Designing a nanobody against ribosomal protein L7AE

The site on this target, the large-subunit ribosomal protein L7AE from Eubacteriaceae, poses a mixed chemical problem. A binder must cover hydrophobic side chains and exposed loop backbone while accommodating charges of both signs around them. The structures and all effects on binding described here come from computational prediction, and none is measured.

Target sequence: MLDELKAGIVVVGTRQTVKTVKANEARLVYLAKDADGHITDEVESACKNNNVEIIYVDSMEDLGQACGIERKTAAAALLKE

Starting nanobody: EVQLVESGGGLVQTGDSLRLSCAASGSTLGLNDVAWFRQAPGKQRELVARVMEDGSTYYADFAKVRFTISRDTAKQTVYLQMSSLRPEDTAVYYCAVTADVKGYWGQGTQVTVSS

A model of the two together, with the target as the first chain:
């Protein structure tokens, strides 16, 4: 379910994703299943505390490609429009 | 408030080139990531190209050879150079910018490529 990610403005990276969630500017969060547990715990906690849905992506490579980044990406946020 | 204005679109023939411009007005603080999207009639909007704050770029497969994204930080302007245009490139082209945690869209510029 990456259609919305590819059509919208995305912030990329764990730090930016958490910041966006805490600012109430994230519509959806995408999290790679193969990300480090420390990263996934931080992102999941922020999303639960702010009622933001998480969509899991198989790998950091897949998420990076979907975001238009040629690097592995652990987390990304689709911005509210 | 950031406002974006695209320009440079028009009617051209297959094989022509165009350069689209996206100029920011108002506050432009935090222009870290800039992207071009396009939307053809009846189709989903799709990413064309992206330039990140560190200068790295990404291109959709259809754009990798024919399009180049760049920015001029002194002019607060992002460009999309399009070459070898084809009828399937016909679309409204939008620029999009992230400033801090907020995203901004331009109103779009029409590109029409005739055969």

Positions are numbered sequentially along each chain, with no antibody numbering scheme. At the start, the binder's F37, A96 and W105 cover the target's A7 to I9 stretch, its CDR2 loop meets target C67 to E70, and its CDR3 loop reaches target K19, T20 and E25. This design is the first running best, and every replacement is made in the binder.

Trial 1 changes R to K at position 50 and Y to T at position 104, and predicted binding is far weaker. In CDR2, R50 hydrogen-bonds to the target's C67 backbone, while Y104 in CDR3 grazes target I9. Lysine keeps the charge but may lack the reach. With no reliable pose for the variant, neither replacement can be singled out.

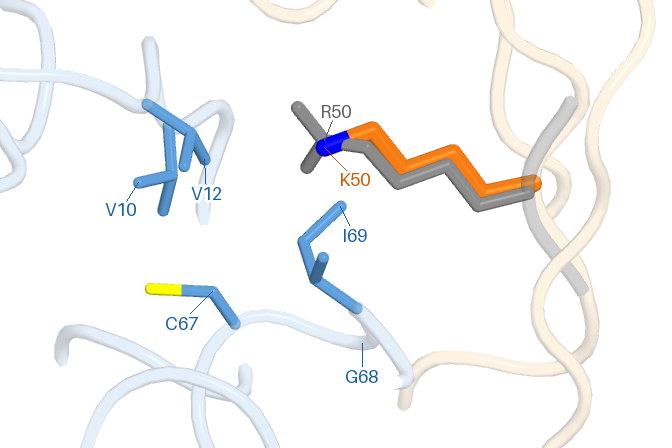
R to K at position 50, overlaid on the earlier pose near target C67 and G68, with the old side chain gray, the new one orange and target residues blue. Only one of the repeated predictions is pictured each time, with dashes for its possible hydrogen bonds; the discussion ignores those that don't recur across predictions.

Trial 2 combines R to T at position 50 with G to K at position 103, for a large predicted loss. Threonine is probably too short for the bond to target C67, and lysine adds bulk where CDR3 skims target I9 and L79. The pose is uncertain, so either could be responsible.

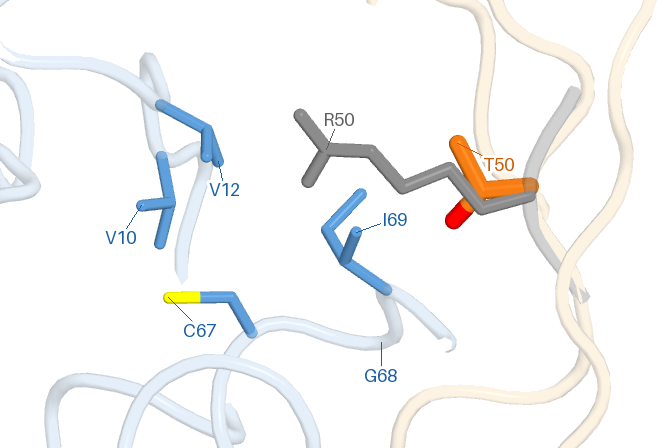
R to T at position 50, overlaid on the earlier pose near target V10, C67 and G68.

Trial 3 makes one replacement, A to I at position 96, and predicted binding is weaker. Both residues rest against target I9, but the binder's W105 now loses target G8. The branched side chain may crowd this patch.

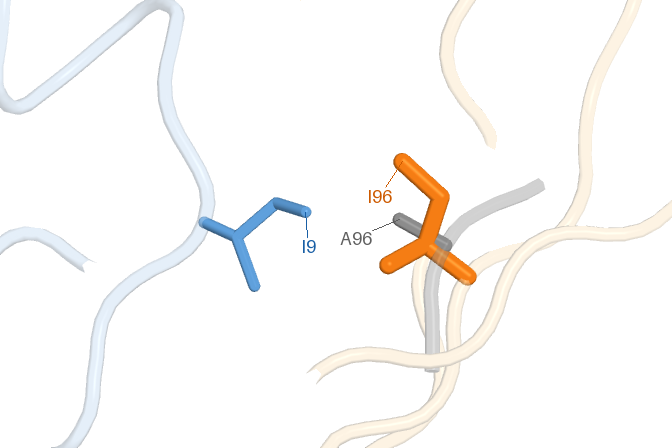
A to I at position 96, beside target I9.

Trial 4 pairs Y to V at position 58 with V to I at position 97, giving a predicted loss. Tyrosine spans target G68, I69 and E70, whereas valine reaches only G68, and binder M52 also leaves I69. Position 97 brushes target I9 either way, so the missing ring is the likelier cause.

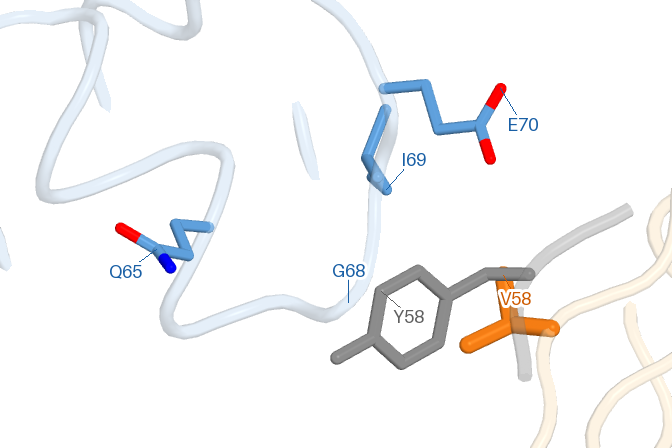
Y to V at position 58, beside target G68, I69 and E70.

In trial 5, D to Q at position 100 and G to I at position 103 leave predicted binding much weaker. Glutamine cannot keep the aspartate's salt bridge to target K19, and isoleucine may not fit beside target I9 and L79. No dependable pose emerges to separate these explanations.

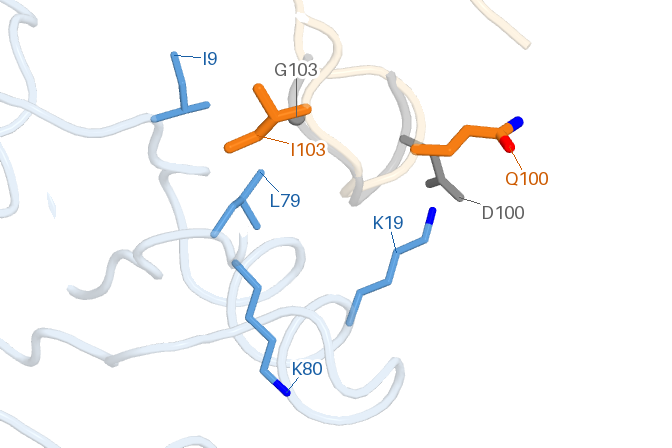
D to Q at position 100 and G to I at position 103, near target I9, K19 and L79.

Trial 6 takes A to W at position 96 and Y to I at position 104, and the predicted loss is large. Both positions lie by target I9. Crowding by tryptophan would agree with trial 3, but the variant cannot be placed with confidence and the second replacement may contribute.

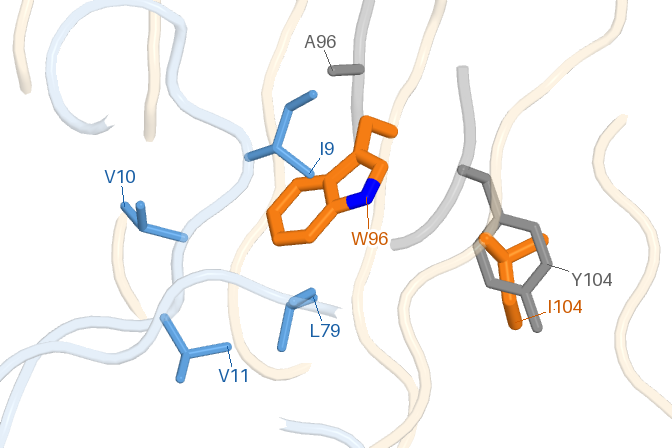
A to W at position 96 and Y to I at position 104, near target I9 and L79.

Trial 7 introduces Y to E at position 58 and G to D at position 103. Predicted binding falls sharply. The pose is unresolved, though one new acid could repel target E70 and the other would face the hydrophobic target residues I9 and L79.

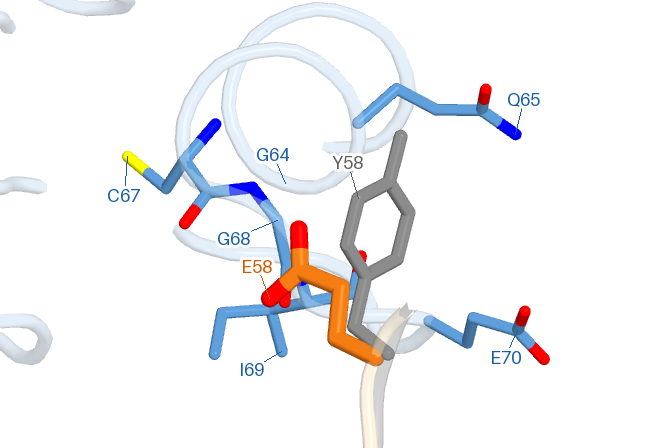
Y to E at position 58, overlaid on the earlier pose near target G68, I69 and E70.

With Y to S at position 58 and G to M at position 103, trial 8 gives far weaker predicted binding. Serine offers little to cover target G68 to E70, and methionine needs room near target I9. Lacking a trustworthy pose, both explanations remain tentative.

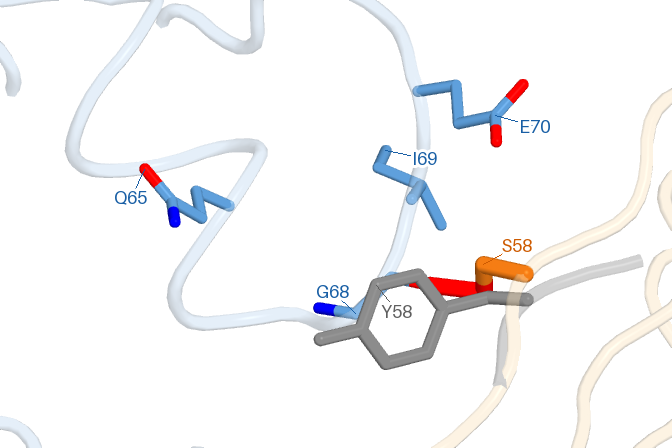
Y to S at position 58, near target G68, I69 and E70.

Trial 9 tests G to A at position 103 alone, and predicted binding is weaker. Alanine presses more closely on target I9 and L79, and binder F37 gains I9, but binder W105 loses target G8, as in trial 3. Even a methyl group seems to disturb the fit, which suggests that the larger residues tried here contribute to their variants' losses.

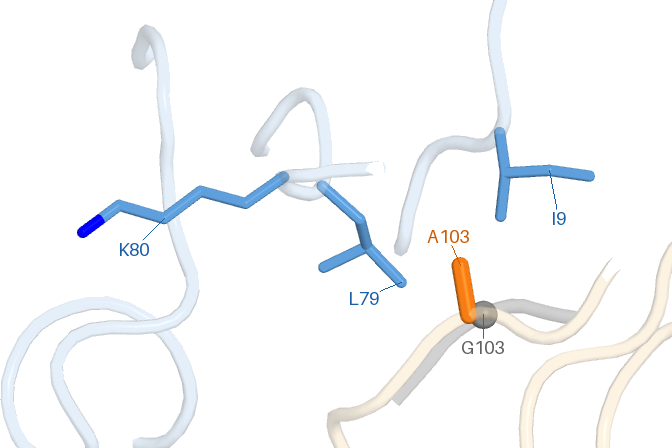
G to A at position 103, beside target I9 and L79.

Trial 10 changes Y to W at position 58, and predicted binding is stronger. Tryptophan keeps target G68 and I69 and exchanges E70 for K6. Framework residue L47 also meets target K6, forming a backbone-to-backbone hydrogen bond. The broader ring plausibly covers this surface better, and the variant becomes the running best.

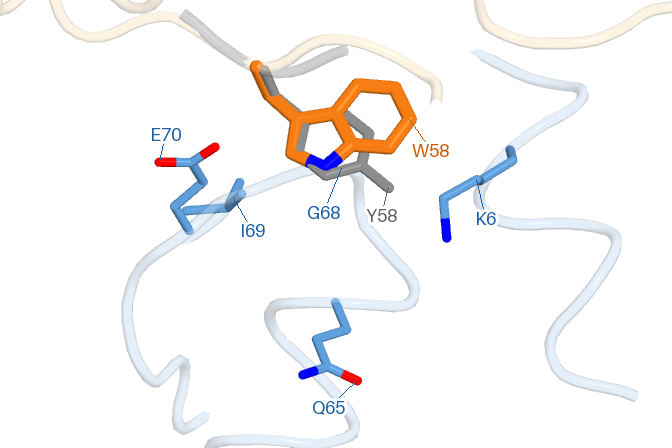
Y to W at position 58, among target K6, G68, I69 and E70.

Trial 11, K to L at position 102, leaves predicted binding essentially unchanged. Leucine lies against target E25 as lysine does, suggesting that the positive charge matters little in this design. The running best keeps lysine.

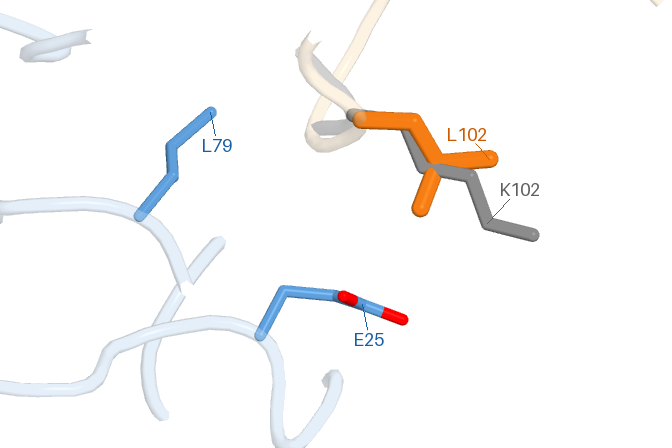
K to L at position 102, near target E25 and L79.

Trial 12 joins T to D at position 28 with V to T at position 101, for a predicted gain. Position 28, in CDR1, has no stable target contact before or after. T101 keeps valine's contacts with target K19 and T20 and adds A23. Its hydroxyl may suit this partly polar helix, although the effects are not separated. Both replacements enter the running best.

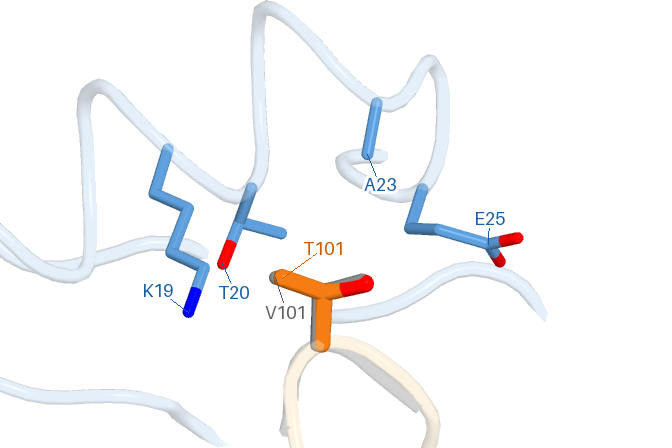
V to T at position 101, beside target K19, T20 and A23.

Trial 13 makes D to Y at position 100 and K to Y at position 102, and predicted binding is far weaker. Y100 trades the salt bridge for simple contact with target K19, while Y102 still meets target E25. Binder L47 and W58 stop nestling against target K6, and T101 leaves target A23. The added rings may shift the whole binder.

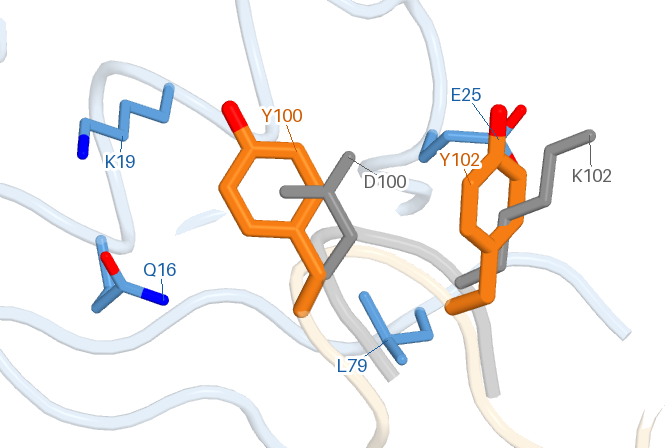
D to Y at position 100 and K to Y at position 102, near target K19 and E25.

Trial 14 applies M to E at position 52 and D to G at position 100, and predicted binding strengthens. Glutamate swaps methionine's contact with target I69 for a salt bridge to target R71. Glycine gives up the bridge to target K19 and only skims target V11 and Q16. Binder R50 gains a hydrogen bond to the target's V10 backbone, and W58 gains one to target Q65. The K6 and A23 contacts lost in trial 13 go here too, so their loss, like that of the K19 bridge, cannot alone explain that result. The pair joins the running best, with the credit undivided.

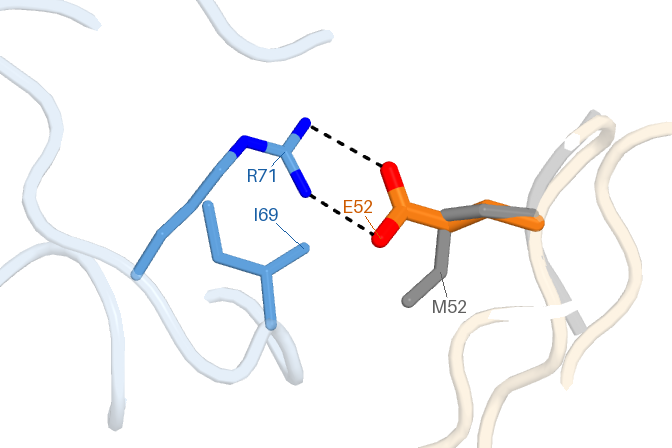
M to E at position 52, beside target I69 and R71.

Trial 15 couples W to F at position 58 with Y to E at position 104, producing a large predicted loss. Phenylalanine cannot donate tryptophan's hydrogen bond to target Q65, and glutamate brings charge near target I9. Either may matter, as the model finds no convincing pose.

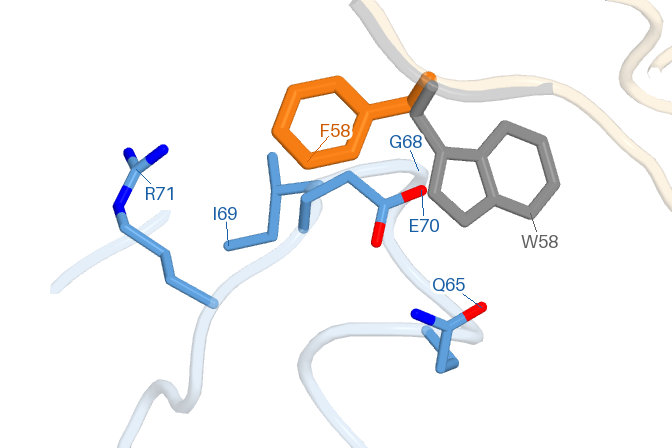
W to F at position 58, overlaid on the earlier pose near target Q65, G68 and I69.

Trial 16 changes T to I at position 101, and predicted binding weakens. Both residues touch target K19, T20 and E25, but binder L47 and R50 lose their hydrogen bonds to the backbones of target K6 and V10. The larger, nonpolar side chain may nudge the binder out of register.

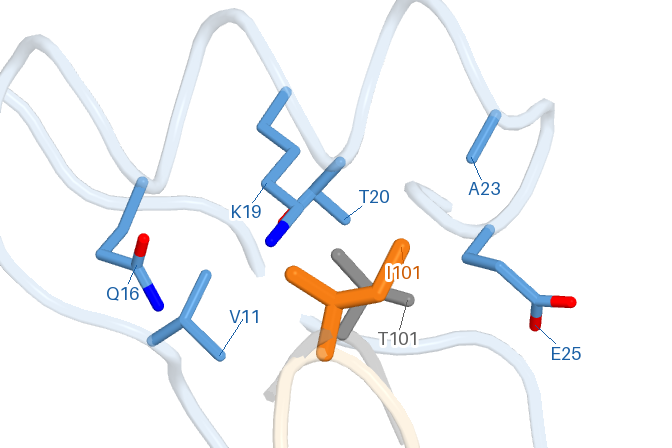
T to I at position 101, beside target K19, T20 and E25.

Trial 17, N to D at position 32, makes no clear difference to predicted binding. Neither residue at this CDR1 position holds a target contact. Binder T101 regains target A23 while the hydrogen bonds to target K6 and Q65 drop out, with little net effect. The running best keeps asparagine.

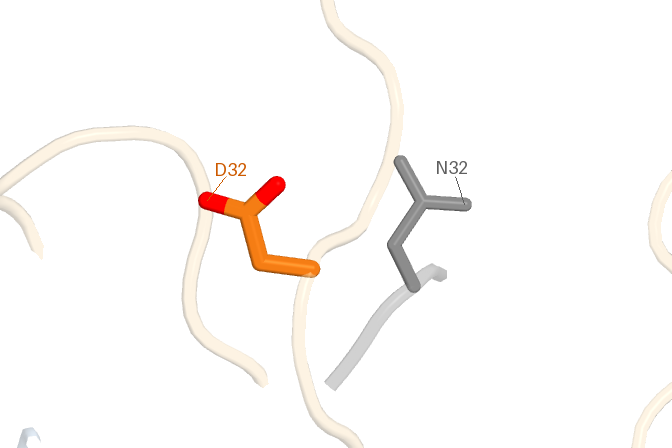
N to D at position 32, with the old binder overlaid on the new pose and no target residue close enough to draw.

The best design overall comes from trial 14 and carries D28, E52, W58, G100 and T101. Its predicted binding is far stronger than the starting design's, and its interface is modelled with confidence.

Final nanobody: EVQLVESGGGLVQTGDSLRLSCAASGSDLGLNDVAWFRQAPGKQRELVARVEEDGSTWYADFAKVRFTISRDTAKQTVYLQMSSLRPEDTAVYYCAVTAGTKGYWGQGTQVTVSS

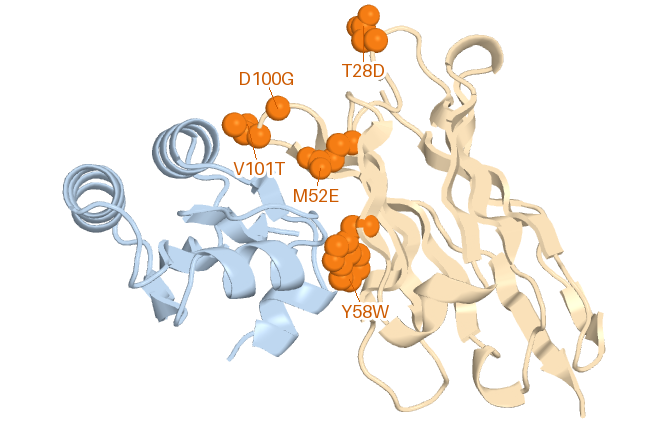
The final complex, with the target pale blue, the binder pale orange and side chains that differ from the start as orange spheres.

For this target, the predictions favor a close fit around its A7, G8 and I9, with binder F37 and W105 supplying aromatic surface and A96 and G103 staying small. Tryptophan is preferred at binder position 58, where it covers target G68 to E70 and hydrogen-bonds to Q65. Binder R45, L47 and R50 bond to the target's backbone, and R45 also pairs with target E81, though none of these is tested alone. At the edges, the predictions favor binder E52 opposite target R71, in combination with G100, and threonine over isoleucine at position 101. Position 102 accepts lysine or leucine. They argue against added bulk at 96 or 103, small or acidic residues at 58, and tyrosines at both 100 and 102. Replacing R50 or Y104 also looks risky, although every such trial includes a second replacement.